Interviewer: What chemical problem does this site pose?

Designer: It mixes greasy and polar chemistry. The target is ribosomal RNA small subunit methyltransferase D from Gammaproteobacteria, and the site sets helical tryptophans beside amides, charged side chains and loop backbone. A binder has to cover nonpolar surface while giving the nearby polar groups partners to replace water. All structures and binding effects here are computed, not measured.

Interviewer: The target sequence is: MRQKRQTSASGDYRIIGGQWRGRRLPVADSPGLRPTTDRVRETLFNWLQWDITDARVLDLFAGSGSLGFEAASRGAAQVTLIEAVKSVSKQLQNNVTLLSSENIDVITHNALDWLQTQSAEAYDIVFIDPPFREGLADKTLKLLDEGKWLAADNQVYLETEKEWPLKLPANWRVTKEKTHGQVCFRLLTKDIA

The starting binder, a nanobody, is: QVQLVESGGGLVQAGDSLRLSCAASGLTDSIDAMGWFRQAPGREREFVASINRGGDTMYGTDSVKGRFAISRDNAKNTMYLQMNSLKPEDTAVYYCAALLLDSSGKYILYWGQGTQVTVSS

Co-folded model of the target and the binder:
Amino acid sequence: MRQKRQTSASGDYRIIGGQWRGRRLPVADSPGLRPTTDRVRETLFNWLQWDITDARVLDLFAGSGSLGFEAASRGAAQVTLIEAVKSVSKQLQNNVTLLSSENIDVITHNALDWLQTQSAEAYDIVFIDPPFREGLADKTLKLLDEGKWLAADNQVYLETEKEWPLKLPANWRVTKEKTHGQVCFRLLTKDIA
Amino acid sequence: QVQLVESGGGLVQAGDSLRLSCAASGLTDSIDAMGWFRQAPGREREFVASINRGGDTMYGTDSVKGRFAISRDNAKNTMYLQMNSLKPEDTAVYYCAALLLDSSGKYILYWGQGTQVTVSS
């Protein structure tokens, strides 16, 4: 029998910077769940180094939590992790407890449904790292654009397959972009008048 | 604790150059990065440029990158912003900023008081 991916039994990732630098966090064993690599996280958080301190952060497709926990470690004021899969969400909550964090909220919910049914509050930084090739990037951008989810000075991280056609709502622009293999990583901002 | 003191602002004509300085004092060994921000009246504060401990630089816009140059003298704990080909739209209060790792391991952002740059046409 070929061994399935068993990342939770031997899988973890390391917090790269901030107050929890060097701490390792377990990753739930869930199909397709992969923490963002150290290199991508280093690049992203270098781009965001001046935006994180005291920021309100939303991680819509939290997964392993590698983005949201890194933001909290680097001084975000508040981080909200949205995760639809209960076992993954439970591991995120266990990791919050492990770090003794008081400023990270884990919400077990479908991200698109959450954006449509909750009273919006403005976030300074939003992470969008959805499953690829399911139209979720487009739908998420539309919901963020139509709702009042973004602060005036906002940064939106979007991870997509490299073939995703760059389609942004009006008044959005790309501020940083990088492609590695089959994945494209972008920082976006919405110009709010 | 870190204190940041800007200098070098003033009134200049369009096309002129100006050099801003930011001197850091206190627990300067904890500084991971220093940067410049600016704020024009009625606008949000805008990132201009930064330089980290290793000397890597980052610039806010292509217009700034082509005209402004950030540098750091680690021996003097002083950061510089060389501003060339100044335009009236560069008029703003320029703030020095520093990112520190505090004793509890948390990143903290410190600000200077700002220095006015005014570019007349």

With each chain numbered sequentially, how do they meet?

Designer: In the model, binder residues from all three CDR loops and the framework gather around the target's W50. The binder's CDR3 also reaches target Q19 and R74.

Interviewer: After L to R at position 109, does the binder attach better?

Designer: Yes, it is predicted to, and this candidate becomes the current lead. In CDR3, L109 packs against the target's W50, whereas arginine hydrogen-bonds to the backbone of W50 and T53. Binder Y107 gains a backbone hydrogen bond to T53, while binder A33 loses its packing on W50. A long hydrogen-bond donor plausibly suits these backbone carbonyls, which leucine cannot satisfy.

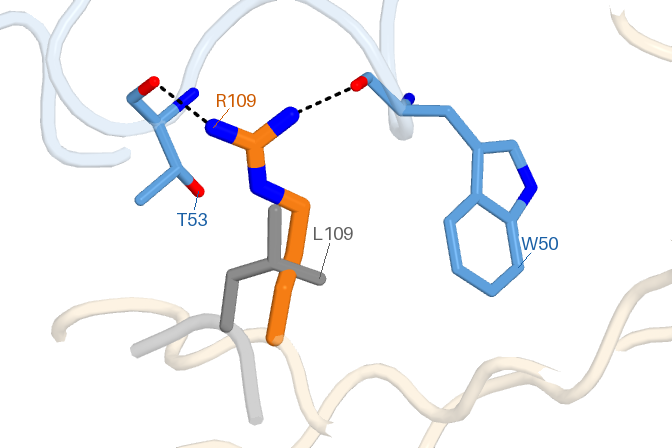
L to R at position 109 beside target W50 and T53, with the old side chain gray, the new one orange and target residues blue. Dashes in these pictures mark polar contacts in a single prediction; the discussion ignores those that don't recur across predictions.

Interviewer: In what direction, if any, would S to Q at position 50 move binding?

Designer: Downward, by prediction, so serine stays. This CDR2 serine both hydrogen-bonds to the target's W50 and packs against it. Glutamine keeps the bond but loses the packing, which suggests that in this candidate the longer side chain fits less snugly.

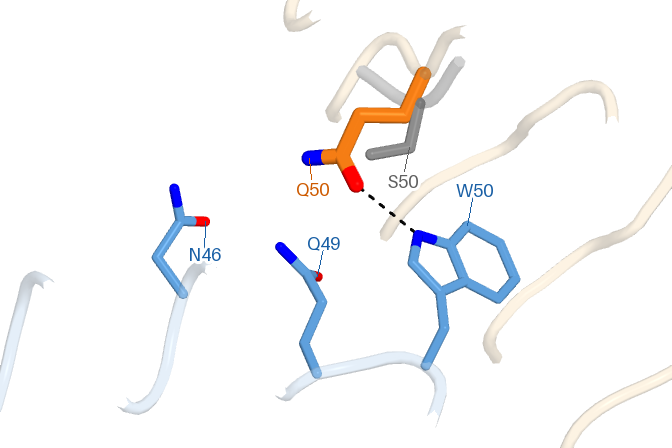
S to Q at position 50, with target N46, Q49 and W50.

Interviewer: Is M to Y at position 58 likely to strengthen binding?

Designer: No, the prediction is that it weakens it. Methionine in CDR2 lies against target W47, Q49 and K176, while tyrosine only grazes N46 and Q49. A flexible chain can probably follow this surface where a rigid ring cannot.

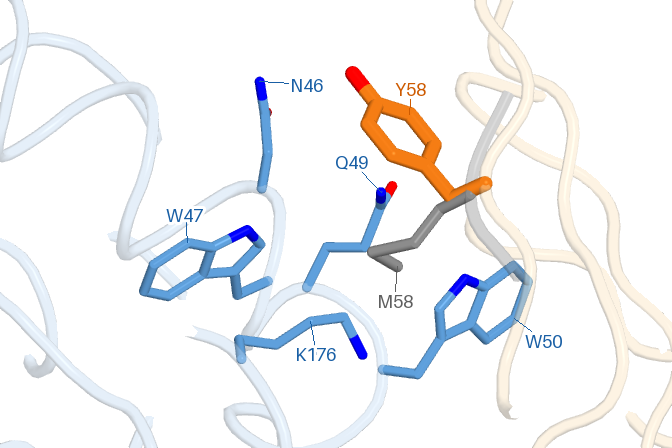
M to Y at position 58, with target N46, W47, Q49, W50 and K176.

Interviewer: Following I to G at position 108, how does the binder compare with the current lead?

Designer: It is predicted to bind better, and it takes over. The CDR3 isoleucine has no lasting target contact, and glycine just brushes T53, so the main changes lie elsewhere. Binder D32 gains a salt bridge to target R21, and binder L101 and Y107 pack against target Q19 and G18, respectively. Two hydrogen bonds to T53, from Y107 and R109, disappear. My inference is that glycine lets the loop settle differently.

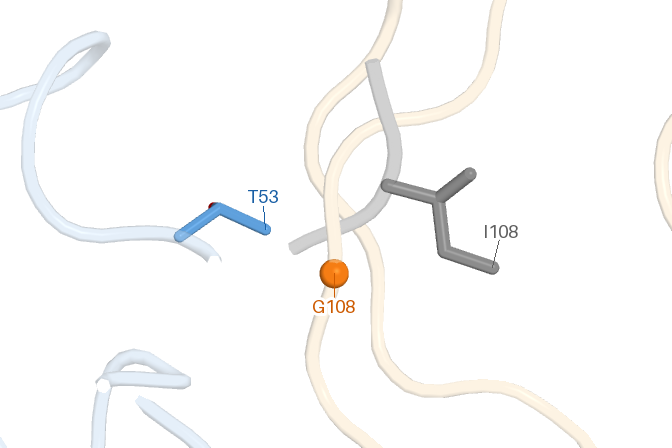
I to G at position 108, with target T53.

Interviewer: Does the binder attach better after G to N at position 108?

Designer: No, it is expected to attach less well. Asparagine gives up the light touch on target T53 and finds no stable partner. The salt bridge from binder D32 and the packing of binder L101 both vanish, as though a side chain here undoes the arrangement glycine allows.

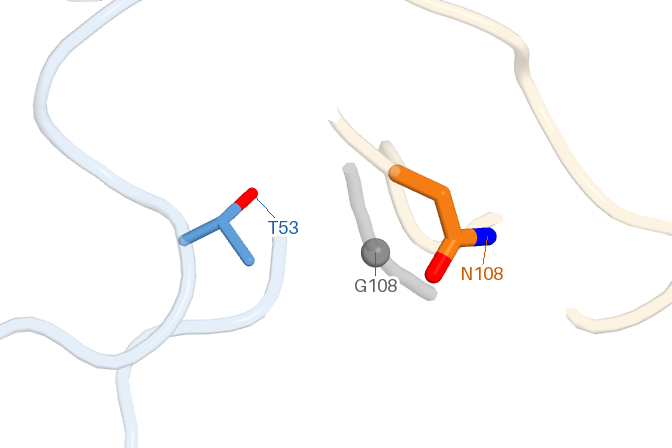
G to N at position 108, with target T53.

Interviewer: Which way would L to Y at position 99 move binding?

Designer: Sharply downward, in the prediction. This CDR3 leucine rests on target Q49 and W50. Tyrosine keeps both, reaches I52 and hydrogen-bonds to the backbone of R74, so the contacts don't explain the drop. The ring may be too bulky for so central a position.

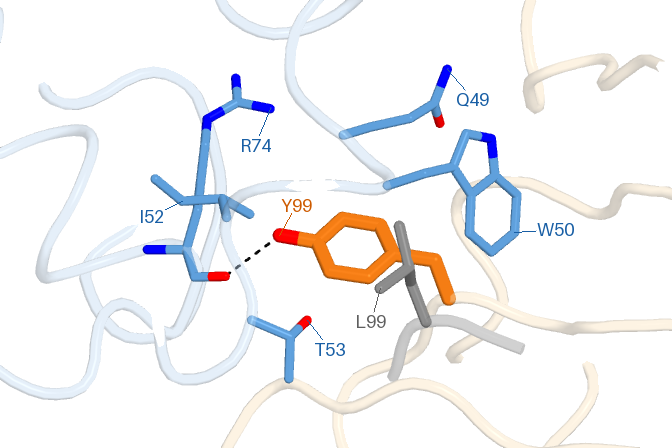
L to Y at position 99, with target Q49, W50, I52, T53 and R74.

Interviewer: With R109 and G108 both in place, is S to Q at position 50 likely to strengthen binding?

Designer: Yes, the model favors it, and this becomes the current lead. Glutamine now preserves serine's hydrogen bond and packing with target W50 and adds a hydrogen bond to Q49. Binder N52 also bonds to Q49, and binder M58 packs on target N46. Amides pair well because each can both donate and accept hydrogen bonds. Since this swap fares worse with isoleucine at binder position 108, its value seems to depend on how CDR3 sits.

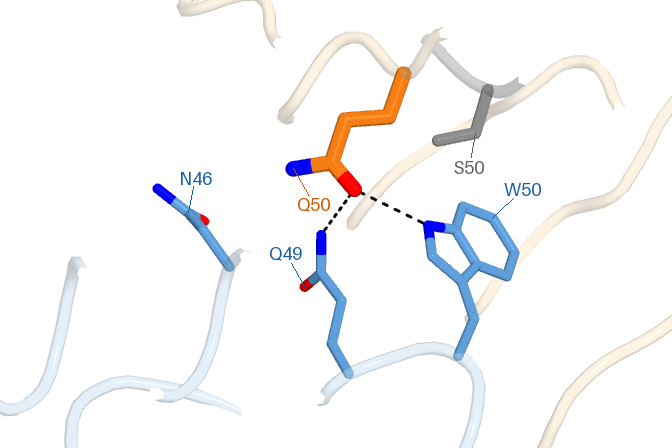
S to Q at position 50, with target N46, Q49 and W50.

Interviewer: How does A to L at position 33 compare with the current lead?

Designer: Its predicted binding is far worse. The CDR1 alanine skims target Q49 and W50, and leucine packs against both. But binder D32 loses its salt bridge, F47 its packing on the tryptophan and Q50 its bond to Q49. Binder E44 also comes near target D191, pairing two negative charges. The extra bulk appears to push the partners out of register.

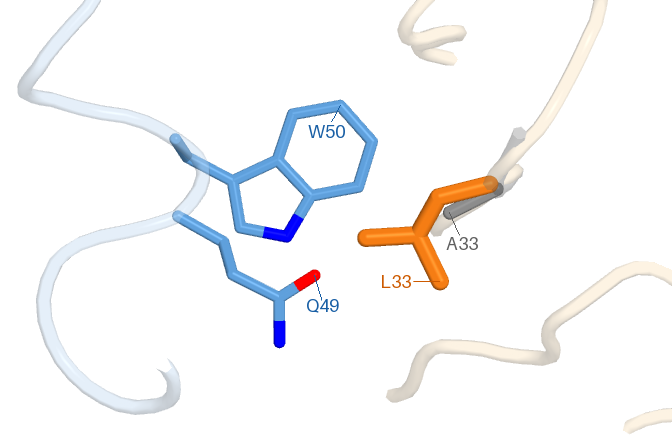
A to L at position 33, with the old binder laid onto the new pose and target Q49 and W50 drawn.

Interviewer: Now that the binder carries Q50, does it attach better after L to Y at position 99?

Designer: No, it is again predicted to attach far less well. Tyrosine keeps leucine's packing on target Q49 and W50 and bonds to the R74 backbone. However, binder Q50 trades its hydrogen bond to Q49 for packing, and binder N52 loses its bonds to target N46 and Q49. Both results are consistent with an oversized ring.

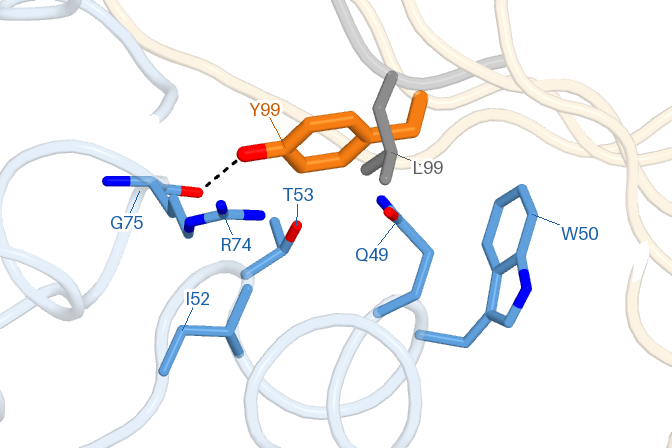
L to Y at position 99, with target Q49, W50, I52, T53, R74 and G75.

Interviewer: In what direction would M to T at position 58 take binding?

Designer: Steeply downward, as computed. Methionine now covers target N46 and W47, while the short, branched threonine hardly reaches N46. Binder Q50 gains a bond to the N46 backbone, but binder Y107 loses its packing on target G75. Both threonine and tyrosine give up W47, suggesting that this position needs length and flexibility together.

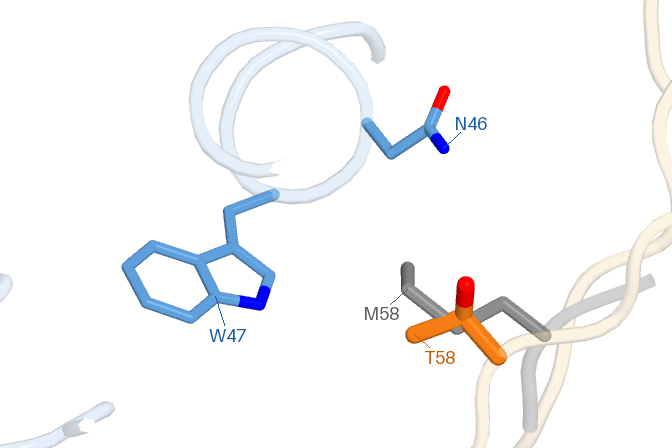
M to T at position 58, with target N46 and W47.

Interviewer: Is R to K at position 109 likely to strengthen binding?

Designer: No, it is predicted to be about neutral, and arginine stays. Lysine likewise bonds to the backbone of target W50 and packs on W50 and T53. A backbone hydrogen bond to T53 goes, as does the salt bridge between binder K106 and target D54, at no evident cost. Either long, positively charged donor seems to serve.

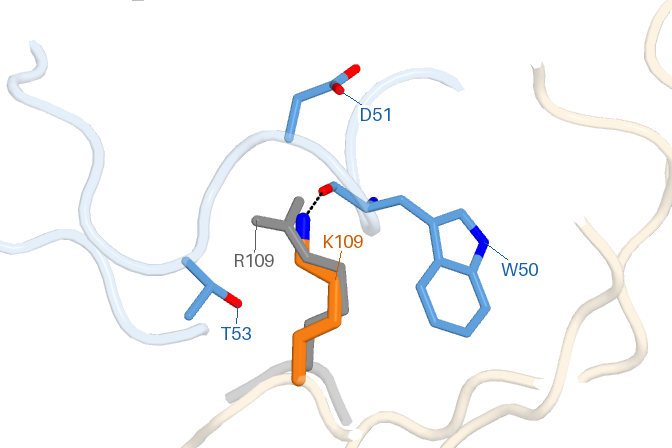
R to K at position 109, with target W50, D51 and T53.

Interviewer: Following Y to L at position 107, how does the binder compare?

Designer: It is expected to bind much worse than the current lead. The CDR3 tyrosine spans target G18, R74 and G75. Leucine retains only R74 and adds a backbone hydrogen bond to T53, while binder D32 loses its salt bridge and R109 its packing on target W50. Glycines leave backbone exposed, and a flat ring probably covers it better.

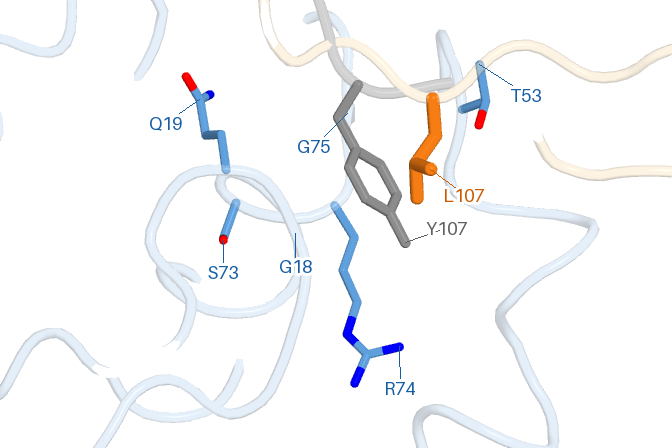
Y to L at position 107, with target G18, Q19, T53, S73, R74 and G75.

Interviewer: After G to R at position 105, does the binder attach better?

Designer: No, predicted binding is about as before, so glycine remains. Either residue makes only glancing contact with target Q19. Arginine may simply extend from CDR3 into solvent.

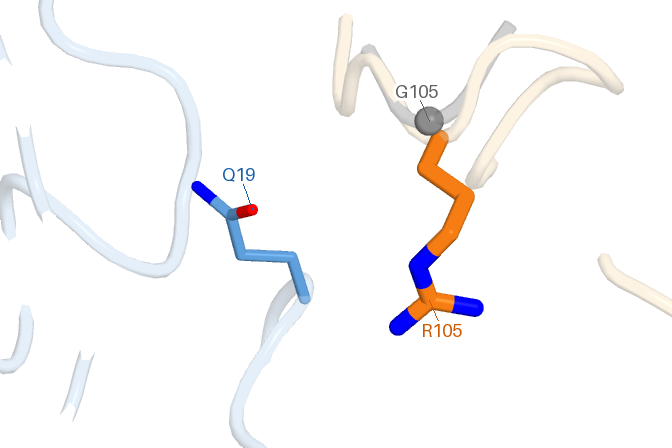
G to R at position 105, with target Q19.

Interviewer: And which way would G to V at position 105 move binding?

Designer: Far downward in the prediction, although the model cannot place this candidate reliably, so there are no contacts to compare with glycine's brush against Q19. Since arginine is tolerated, size alone is an unlikely cause. Valine branches next to the backbone and might disfavor the loop's shape.

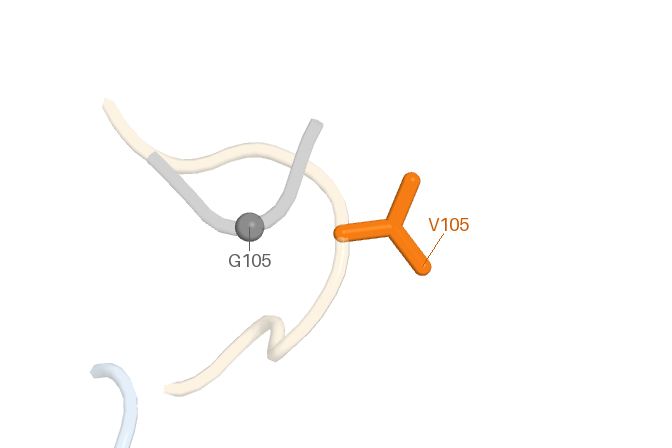
G to V at position 105, laid onto the earlier design's pose, with no target residue close enough to draw.

Interviewer: Is G to R at position 108 likely to strengthen binding?

Designer: No, it is predicted to weaken it greatly. Arginine loses glycine's slight contact with target T53 and makes no steady one of its own. Binder Y107 and R109 gain hydrogen bonds to T53, but D32 loses its salt bridge and N52 its bond to target N46. Even shedding a like-charge approach between binder R53 and target R21 doesn't compensate. As with isoleucine and asparagine, a side chain here seems to disturb contacts elsewhere.

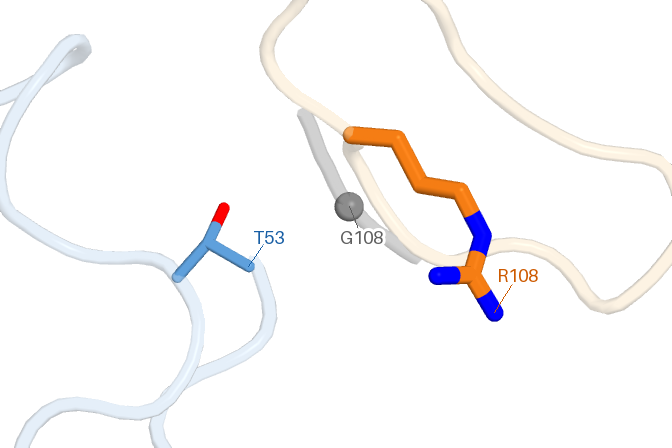
G to R at position 108, with target T53.

Interviewer: Which design comes out best overall?

Designer: The one carrying L to R at position 109, I to G at position 108 and S to Q at position 50. It is predicted to bind far better than the start, with a confidently modelled interface.

Its sequence is: QVQLVESGGGLVQAGDSLRLSCAASGLTDSIDAMGWFRQAPGREREFVAQINRGGDTMYGTDSVKGRFAISRDNAKNTMYLQMNSLKPEDTAVYYCAALLLDSSGKYGRYWGQGTQVTVSS

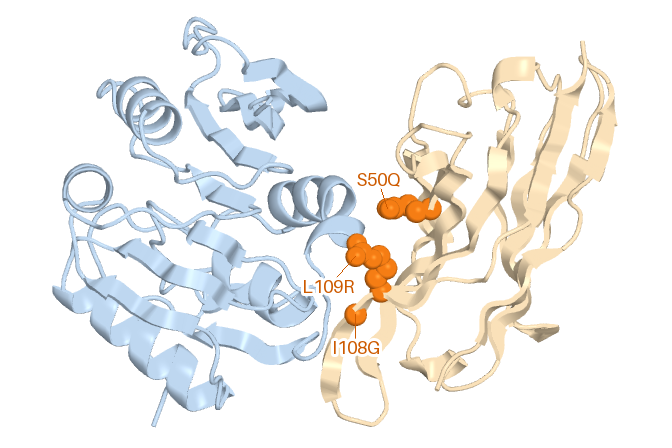
The final complex, with the target pale blue, the binder pale orange and side chains that differ from the start as orange spheres.

Interviewer: So what does this target want from a binder?

Designer: The predictions favor surrounding the target's W50 with the binder's nonpolar F37, F47, A97 and L99, with a long, positive donor at position 109 reaching its backbone. In CDR2, they favor flexible M58 against target N46 and W47, and the amides Q50 and N52 facing target Q49, with Q50 helping only alongside G108. On the target's loops, they favor the binder's flat Y107 over G18, R74 and G75, and acidic D32 opposite R21, a salt bridge seen with glycine at binder position 108.

They disfavor extra bulk at binder positions 33 and 99, a ring or a short branched residue at 58, valine at 105, leucine at 107 and every side chain tried at 108. Here, a swap that adds contacts of its own can still lower predicted binding, so check what its neighbors lose.